# Side-chain swaps in a minibinder against a Fis-like protein

The target was a putative Fis-like DNA-binding protein from Betaproteobacteria, possibly a single domain of it: MDQNLQDKIETLLDKYFKDLDGENPNGVYDMVLHSVEKPLLIYIMNYAQGNQTRAAKILGLNRNTLRKKLEFYNLNF

The starting binder had 90 residues: MSPAEQVRELIRIFESNLREAKEKGLSASLIDFIEQLLRVLRLADNVNKEDPEIPPETAPILQQVIEAVLVGLAVTLAQMKREKEEIANQ

Predicted complex (target, then binder):
């Protein structure tokens, strides 16, 4: 891992946690999780040309799980 | 290192972090965060394995996933450090 990138990210995140005024980090967790998952879903759905069954197979998800994730992110294809 | 190799390396790193977090009794929310990041990493890893028609151009999406996961790694390491210090002060 690039030490300079890690140090910069840690410094930024330490400031962010301080600005949360003692709140637990669950909001940060959700923000990071969504930033990882959303672009992957968008890419695979476009590759599958909007076909949820095909996209779910590529992702290794059942179709209902993928549908719920797309609804959560307000994604239409 | 290729993006696909980086995804697999990140899986190993988070598996190690998960093991330590469980051994040291760190918070359930942190453990769940690590587990969810691993789940998304395994989805990304699975994309390269499950559909031979996916073009070699999957590297850009893996790059985006890797960059976001690196933020997740920084959050994980910072929170593990905080929680280990809290335990040590008990």
């Amino acid at each position: 891992m690039d030490q300079n990138l890690q140090d910069k990210i840690e410094t930024l995140l330490d400031k962010y946690f301080k600005d949360l005024d003692g709140e637990n980090p669950n909001g940060v967790y959700d923000m990071v999780l969504h930033s990882v998952e959303k672009p992957l879903l968008i890419y695979i759905m476009n590759y599958a040309q909007g076909n949820q069954t095909r996209a779910a197979k590529i992702l290794g998800l059942n179709r209902n799980t993928l549908r719920k994730k797309l609804e959560f992110y307000n994604l239409n294809f | 290192m290729s993006p696909a190799e980086q995804v697999r390396e990140l899986i190993r790193i988070f598996e190690s972090n998960l093991r330590e977090a469980k051994e040291k009794g760190l918070s359930a929310s942190l453990i769940d965060f690590i587990e969810q990041l691993l789940r998304v990493l395994r989805l990304a890893d699975n994309v390269n394995k499950e559909d031979p028609e996916i073009p070699p151009e999957t590297a850009p999406i893996l790059q985006q996933v890797i960059e976001a996961v690196l933020v997740g790694l920084a959050v994980t390491l910072a929170q593990m450090k905080r929680e280990k210090e809290e335990i040590a002060n008990q």

The site was largely helical and hydrophobic. The binder's second helix ran past target Y29, L33, V36 and L59, while its third reached from target Y43 across V36 to L13 and F17. All structures and binding effects here were computed, and none was measured. Each mutant was made from the parent sequence, meaning the best design up to that point, and compared with it.

## The middle of the two helices

L37K put lysine in the second helix, where leucine had rested against target L33. Basically, the swap pushed predicted binding far downward. No reliable bound arrangement emerged, probably because burying a charge against a hydrophobic surface is costly.

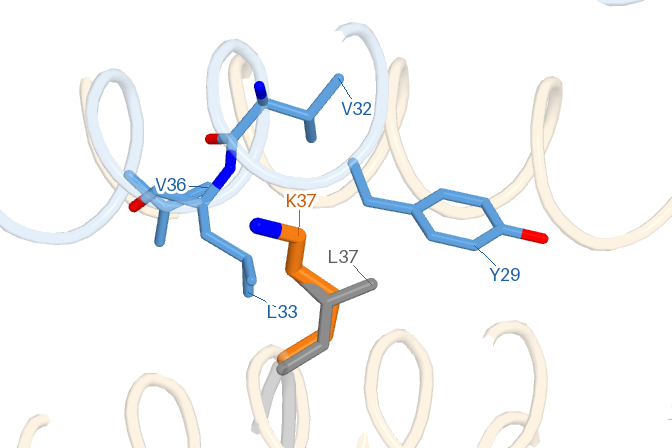
L37K beside target Y29, V32, L33 and V36, with the old side chain gray, the new one orange and the target blue. In every panel, a dashed line is a polar contact in that particular model; the text follows the consensus of the predictions, so the two can differ.

A74E replaced a third-helix alanine that touched target I9. It was worth a look because it severely impaired modelled binding. The binder could not be placed with confidence, suggesting that glutamate was too large or too polar for this spot.

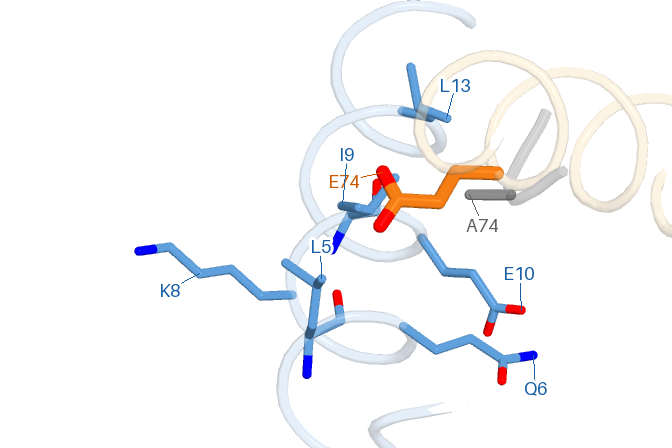
A74E near target L5, K8, I9 and L13.

## Along the third helix

T58Q lengthened a polar side chain that lay against target Y43. The predicted consequence for complex formation was a gain, and this mutant became the parent sequence. Q58 touched target Y43 and N46, hydrogen bonding to N46 and to the backbone of Y43. The binder also shifted, letting its R39 hydrogen bond to the backbone of target L59. Glutamine's longer reach likely made the difference.

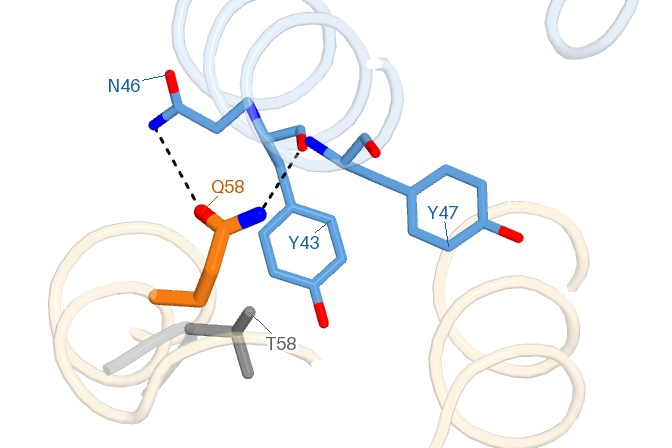
T58Q with target Y43, N46 and Y47.

G72I/R82Y changed a glycine that grazed target V32 and an arginine that leaned on target L20. Introducing the pair greatly lowered predicted affinity. I72 met target I9, L13 and V32, but Y82 found no lasting partner, and the binder moved, losing its R39 hydrogen bond. Bulk at position 72 may have displaced the helix, though either swap could have contributed.

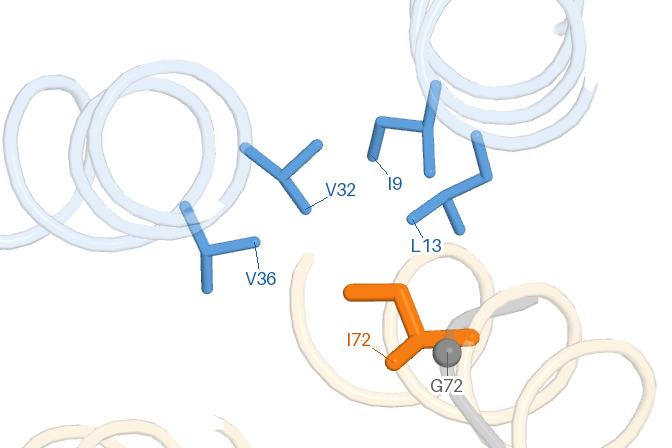
G72I among target I9, L13, V32 and V36.

R82M changed only the arginine beside target L20. In this mutant, the binder's modelled hold was essentially unchanged. M82 made no persistent contact, so touching target L20 seemed dispensable, which cast some suspicion on G72I in the previous pair.

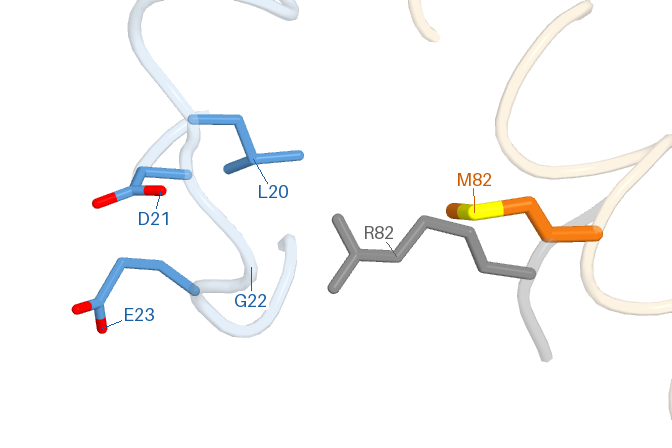
R82M near target L20, D21, G22 and E23.

Q64V replaced a glutamine lying on target P39. The swap drove predicted binding sharply down. Valine still touched that proline, so the local contacts did not explain the result. Elsewhere, binder R39 lost its hydrogen bond and binder V40 left target L40, perhaps reflecting a subtle change in how the helices sat.

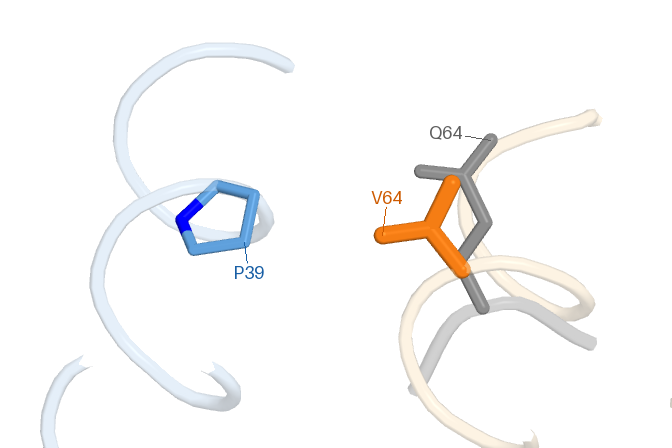
Q64V next to target P39.

## The surface around target Y29

L30H/Q36I altered two second-helix residues that touched target Y29 and L33, respectively. The pair deserved a look because it badly impaired computed binding. With no dependable model of the complex, neither swap could be singled out, although histidine may have been a poor substitute for leucine's nonpolar surface.

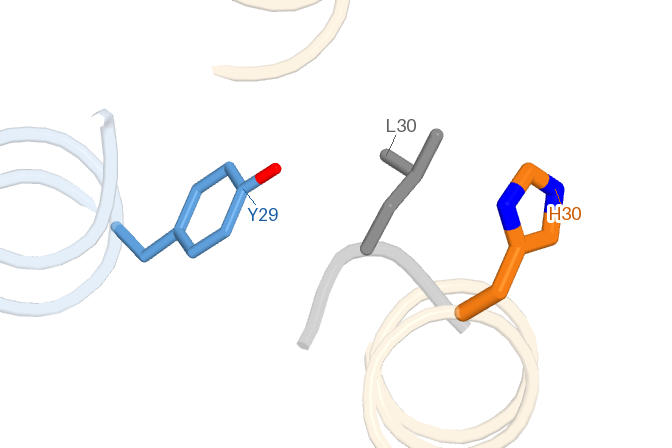
L30H beside target Y29.

V75D put aspartate where valine had nestled among target Y16, V28 and Y29. For complex formation, the predicted result was a large loss. The binder had no convincing placement. A carboxylate would probably give up its surrounding water here with no positive charge to compensate.

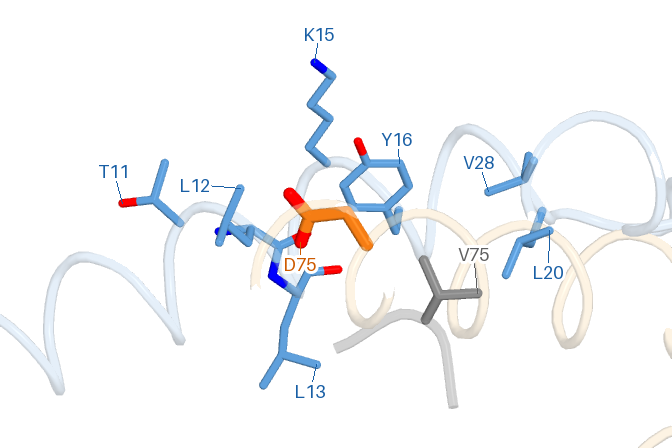
V75D near target L13, Y16, L20 and V28.

G72I/V75I enlarged both the glycine near target V32 and that same valine. Introducing these swaps cut expected affinity steeply, and the bound arrangement became uncertain. Both side chains were hydrophobic, so crowding seemed the likeliest cause. G72I had now appeared in two large losses, though never alone.

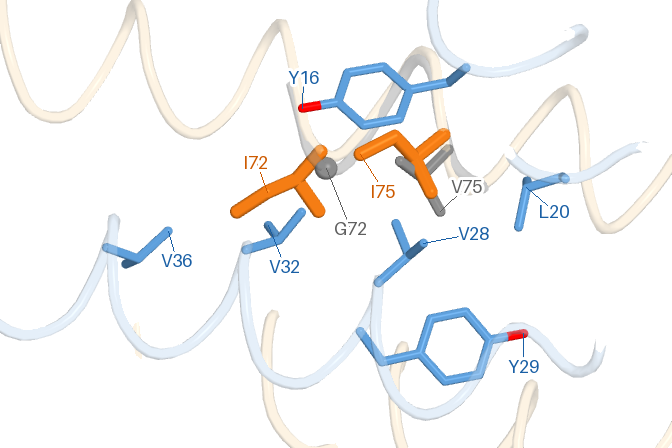
V75I and G72I with target Y16, V28, Y29, V32 and V36.

## The flanks near target L59 and Y16

L43I moved the branch point of a second-helix side chain that touched target I58. In this mutant, the binder's predicted hold was stronger, and the swap joined T58Q in the parent sequence. I43 now lay against target I44 and L59, while binder A68 picked up target S35. Since leucine and isoleucine are the same size, shape was the probable advantage.

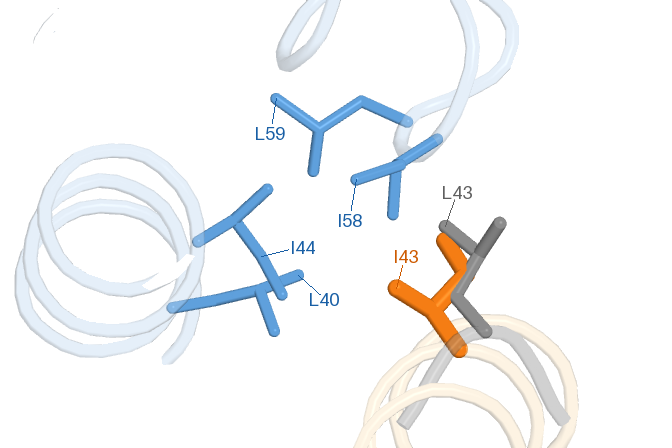
L43I among target L40, I44, I58 and L59.

V71Y placed an aromatic ring where valine had met target L12 and Y16. Basically, it moved predicted binding nowhere, and it was not kept. Tyrosine added contacts with target K15 and V32 and a hydrogen bond to target D19. Other contacts vanished, including binder A68 with target S35, so gains and losses may have cancelled.

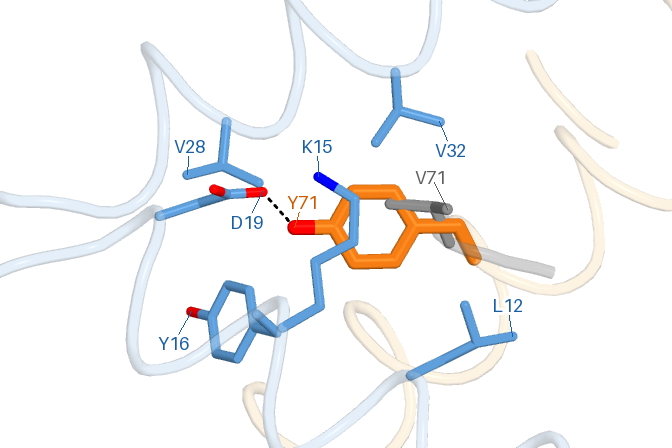
V71Y with target L12, K15, Y16, D19 and V32.

L30Y/R39K changed the leucine on target Y29 and the arginine bonded to the backbone of target L59. The pair was notable for greatly weakening modelled binding. Both new residues only brushed those partners, and binder Q58 lost its hydrogen bond to target N46. Lysine may have lacked the reach, or tyrosine may have fitted poorly, but their effects could not be separated.

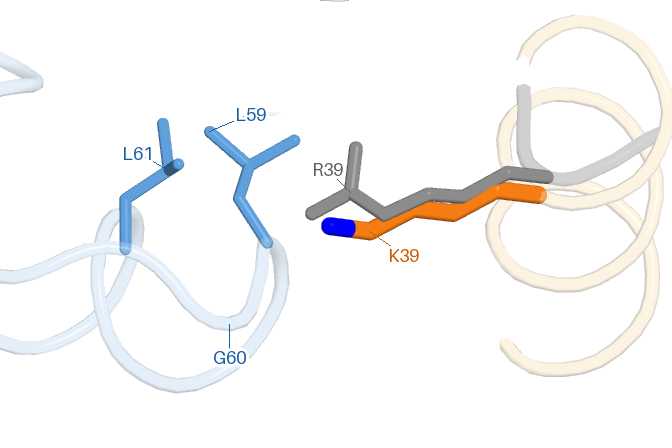
R39K beside target L59, G60 and L61.

## The rim near target P25 and the patch around L40

Q79M replaced a third-helix glutamine resting on target P25. It made no real difference to predicted complex formation, and the parent sequence stood. Methionine kept that contact and also reached target Y29, suggesting that extra nonpolar contact at this edge counted for little.

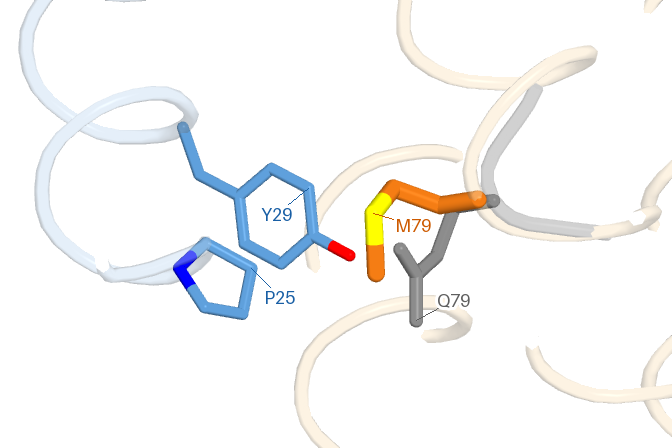
Q79M with target P25 and Y29.

I43V/L62V trimmed the isoleucine against target I44 and L59 and the leucine against target Y43. Introducing both lowered computed affinity by a wide margin. V43 touched target L40 and L59, V62 had no consistent partner, and binder R39 lost its hydrogen bond. One or both valines were probably too short to fill the space.

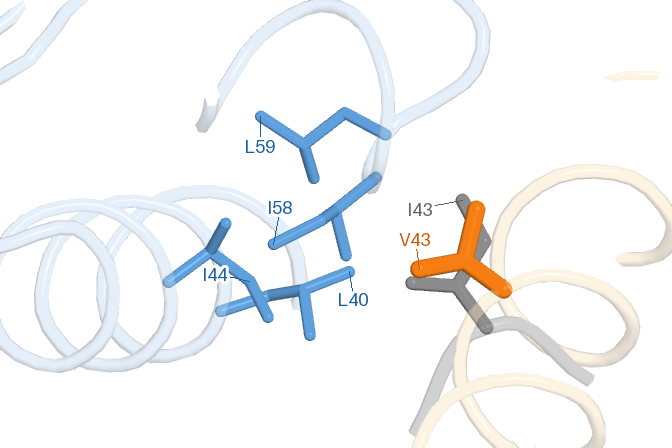
I43V among target L40, I44, I58 and L59.

S29H enlarged a second-helix serine that touched target Y29. In this mutant, the binder's expected grip stayed about the same, so serine remained. Histidine added a contact with target N26, possibly too peripheral to matter.

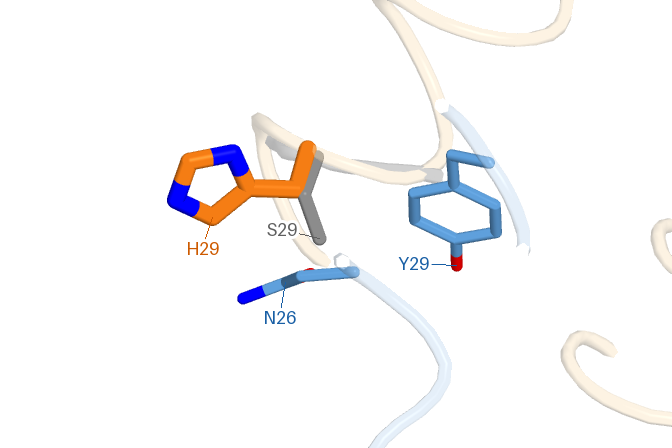
S29H beside target N26 and Y29.

A44L/L70R changed a second-helix alanine with no regular target contact and a third-helix leucine lying on target L5 and K8. Together, the swaps pushed predicted binding upward, and both were kept. L44 reached target L40 and Y43, R70 touched target M1, and binder V75 and R82 gained contacts with target L13 and F17, respectively. Leucine filling a hydrophobic gap was a plausible explanation, but neither swap was tested alone.

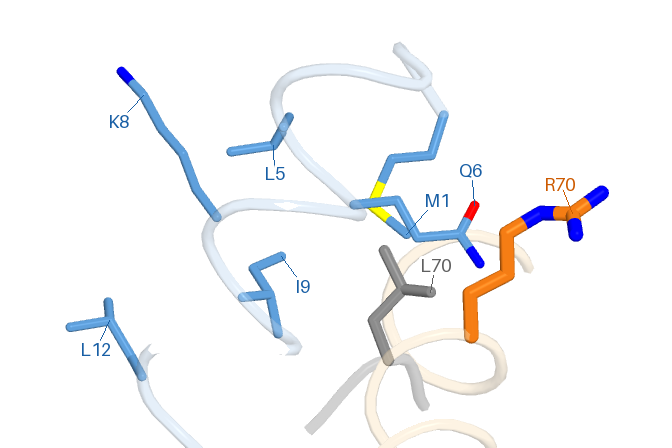
L70R near target M1, L5, K8 and I9.

## What this target wants from a binder

The best design, T58Q/L43I/A44L/L70R, was predicted to bind far better than the start: MSPAEQVRELIRIFESNLREAKEKGLSASLIDFIEQLLRVLRILDNVNKEDPEIPPEQAPILQQVIEAVRVGLAVTLAQMKREKEEIANQ

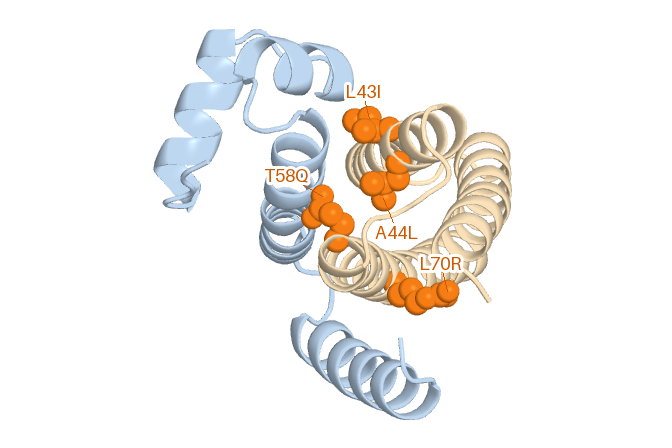
The whole complex, with the target pale blue, the binder pale orange and the side chains of T58Q, L43I, A44L and L70R as orange spheres.

The predictions favored a closely fitted hydrophobic face. Binder F33, L37 and V40 covered the target from Y29 to L40, and binder V75 sat among target L13, F17, V28 and Y29. Isoleucine suited binder position 43 better than leucine, and the best design had leucines at 44 and 62 against target Y43, with L44 arriving alongside R70.

At the edges, the predictions favored long polar side chains able to reach the target's backbone: glutamine at 58 and probably arginine at 39, whose hydrogen bond disappeared in several large losses. Binder positions 29, 71, 79 and 82 each tolerated a swap, though added contacts alone did not ensure a predicted gain.

The changes to avoid were lysine at 37, acidic residues at 74 or 75, and valine at 64. With less certainty, because the swaps came in pairs, the predictions also favored keeping G72 small, leaving L30 and Q36 in place, and not shortening the side chains at 43 and 62.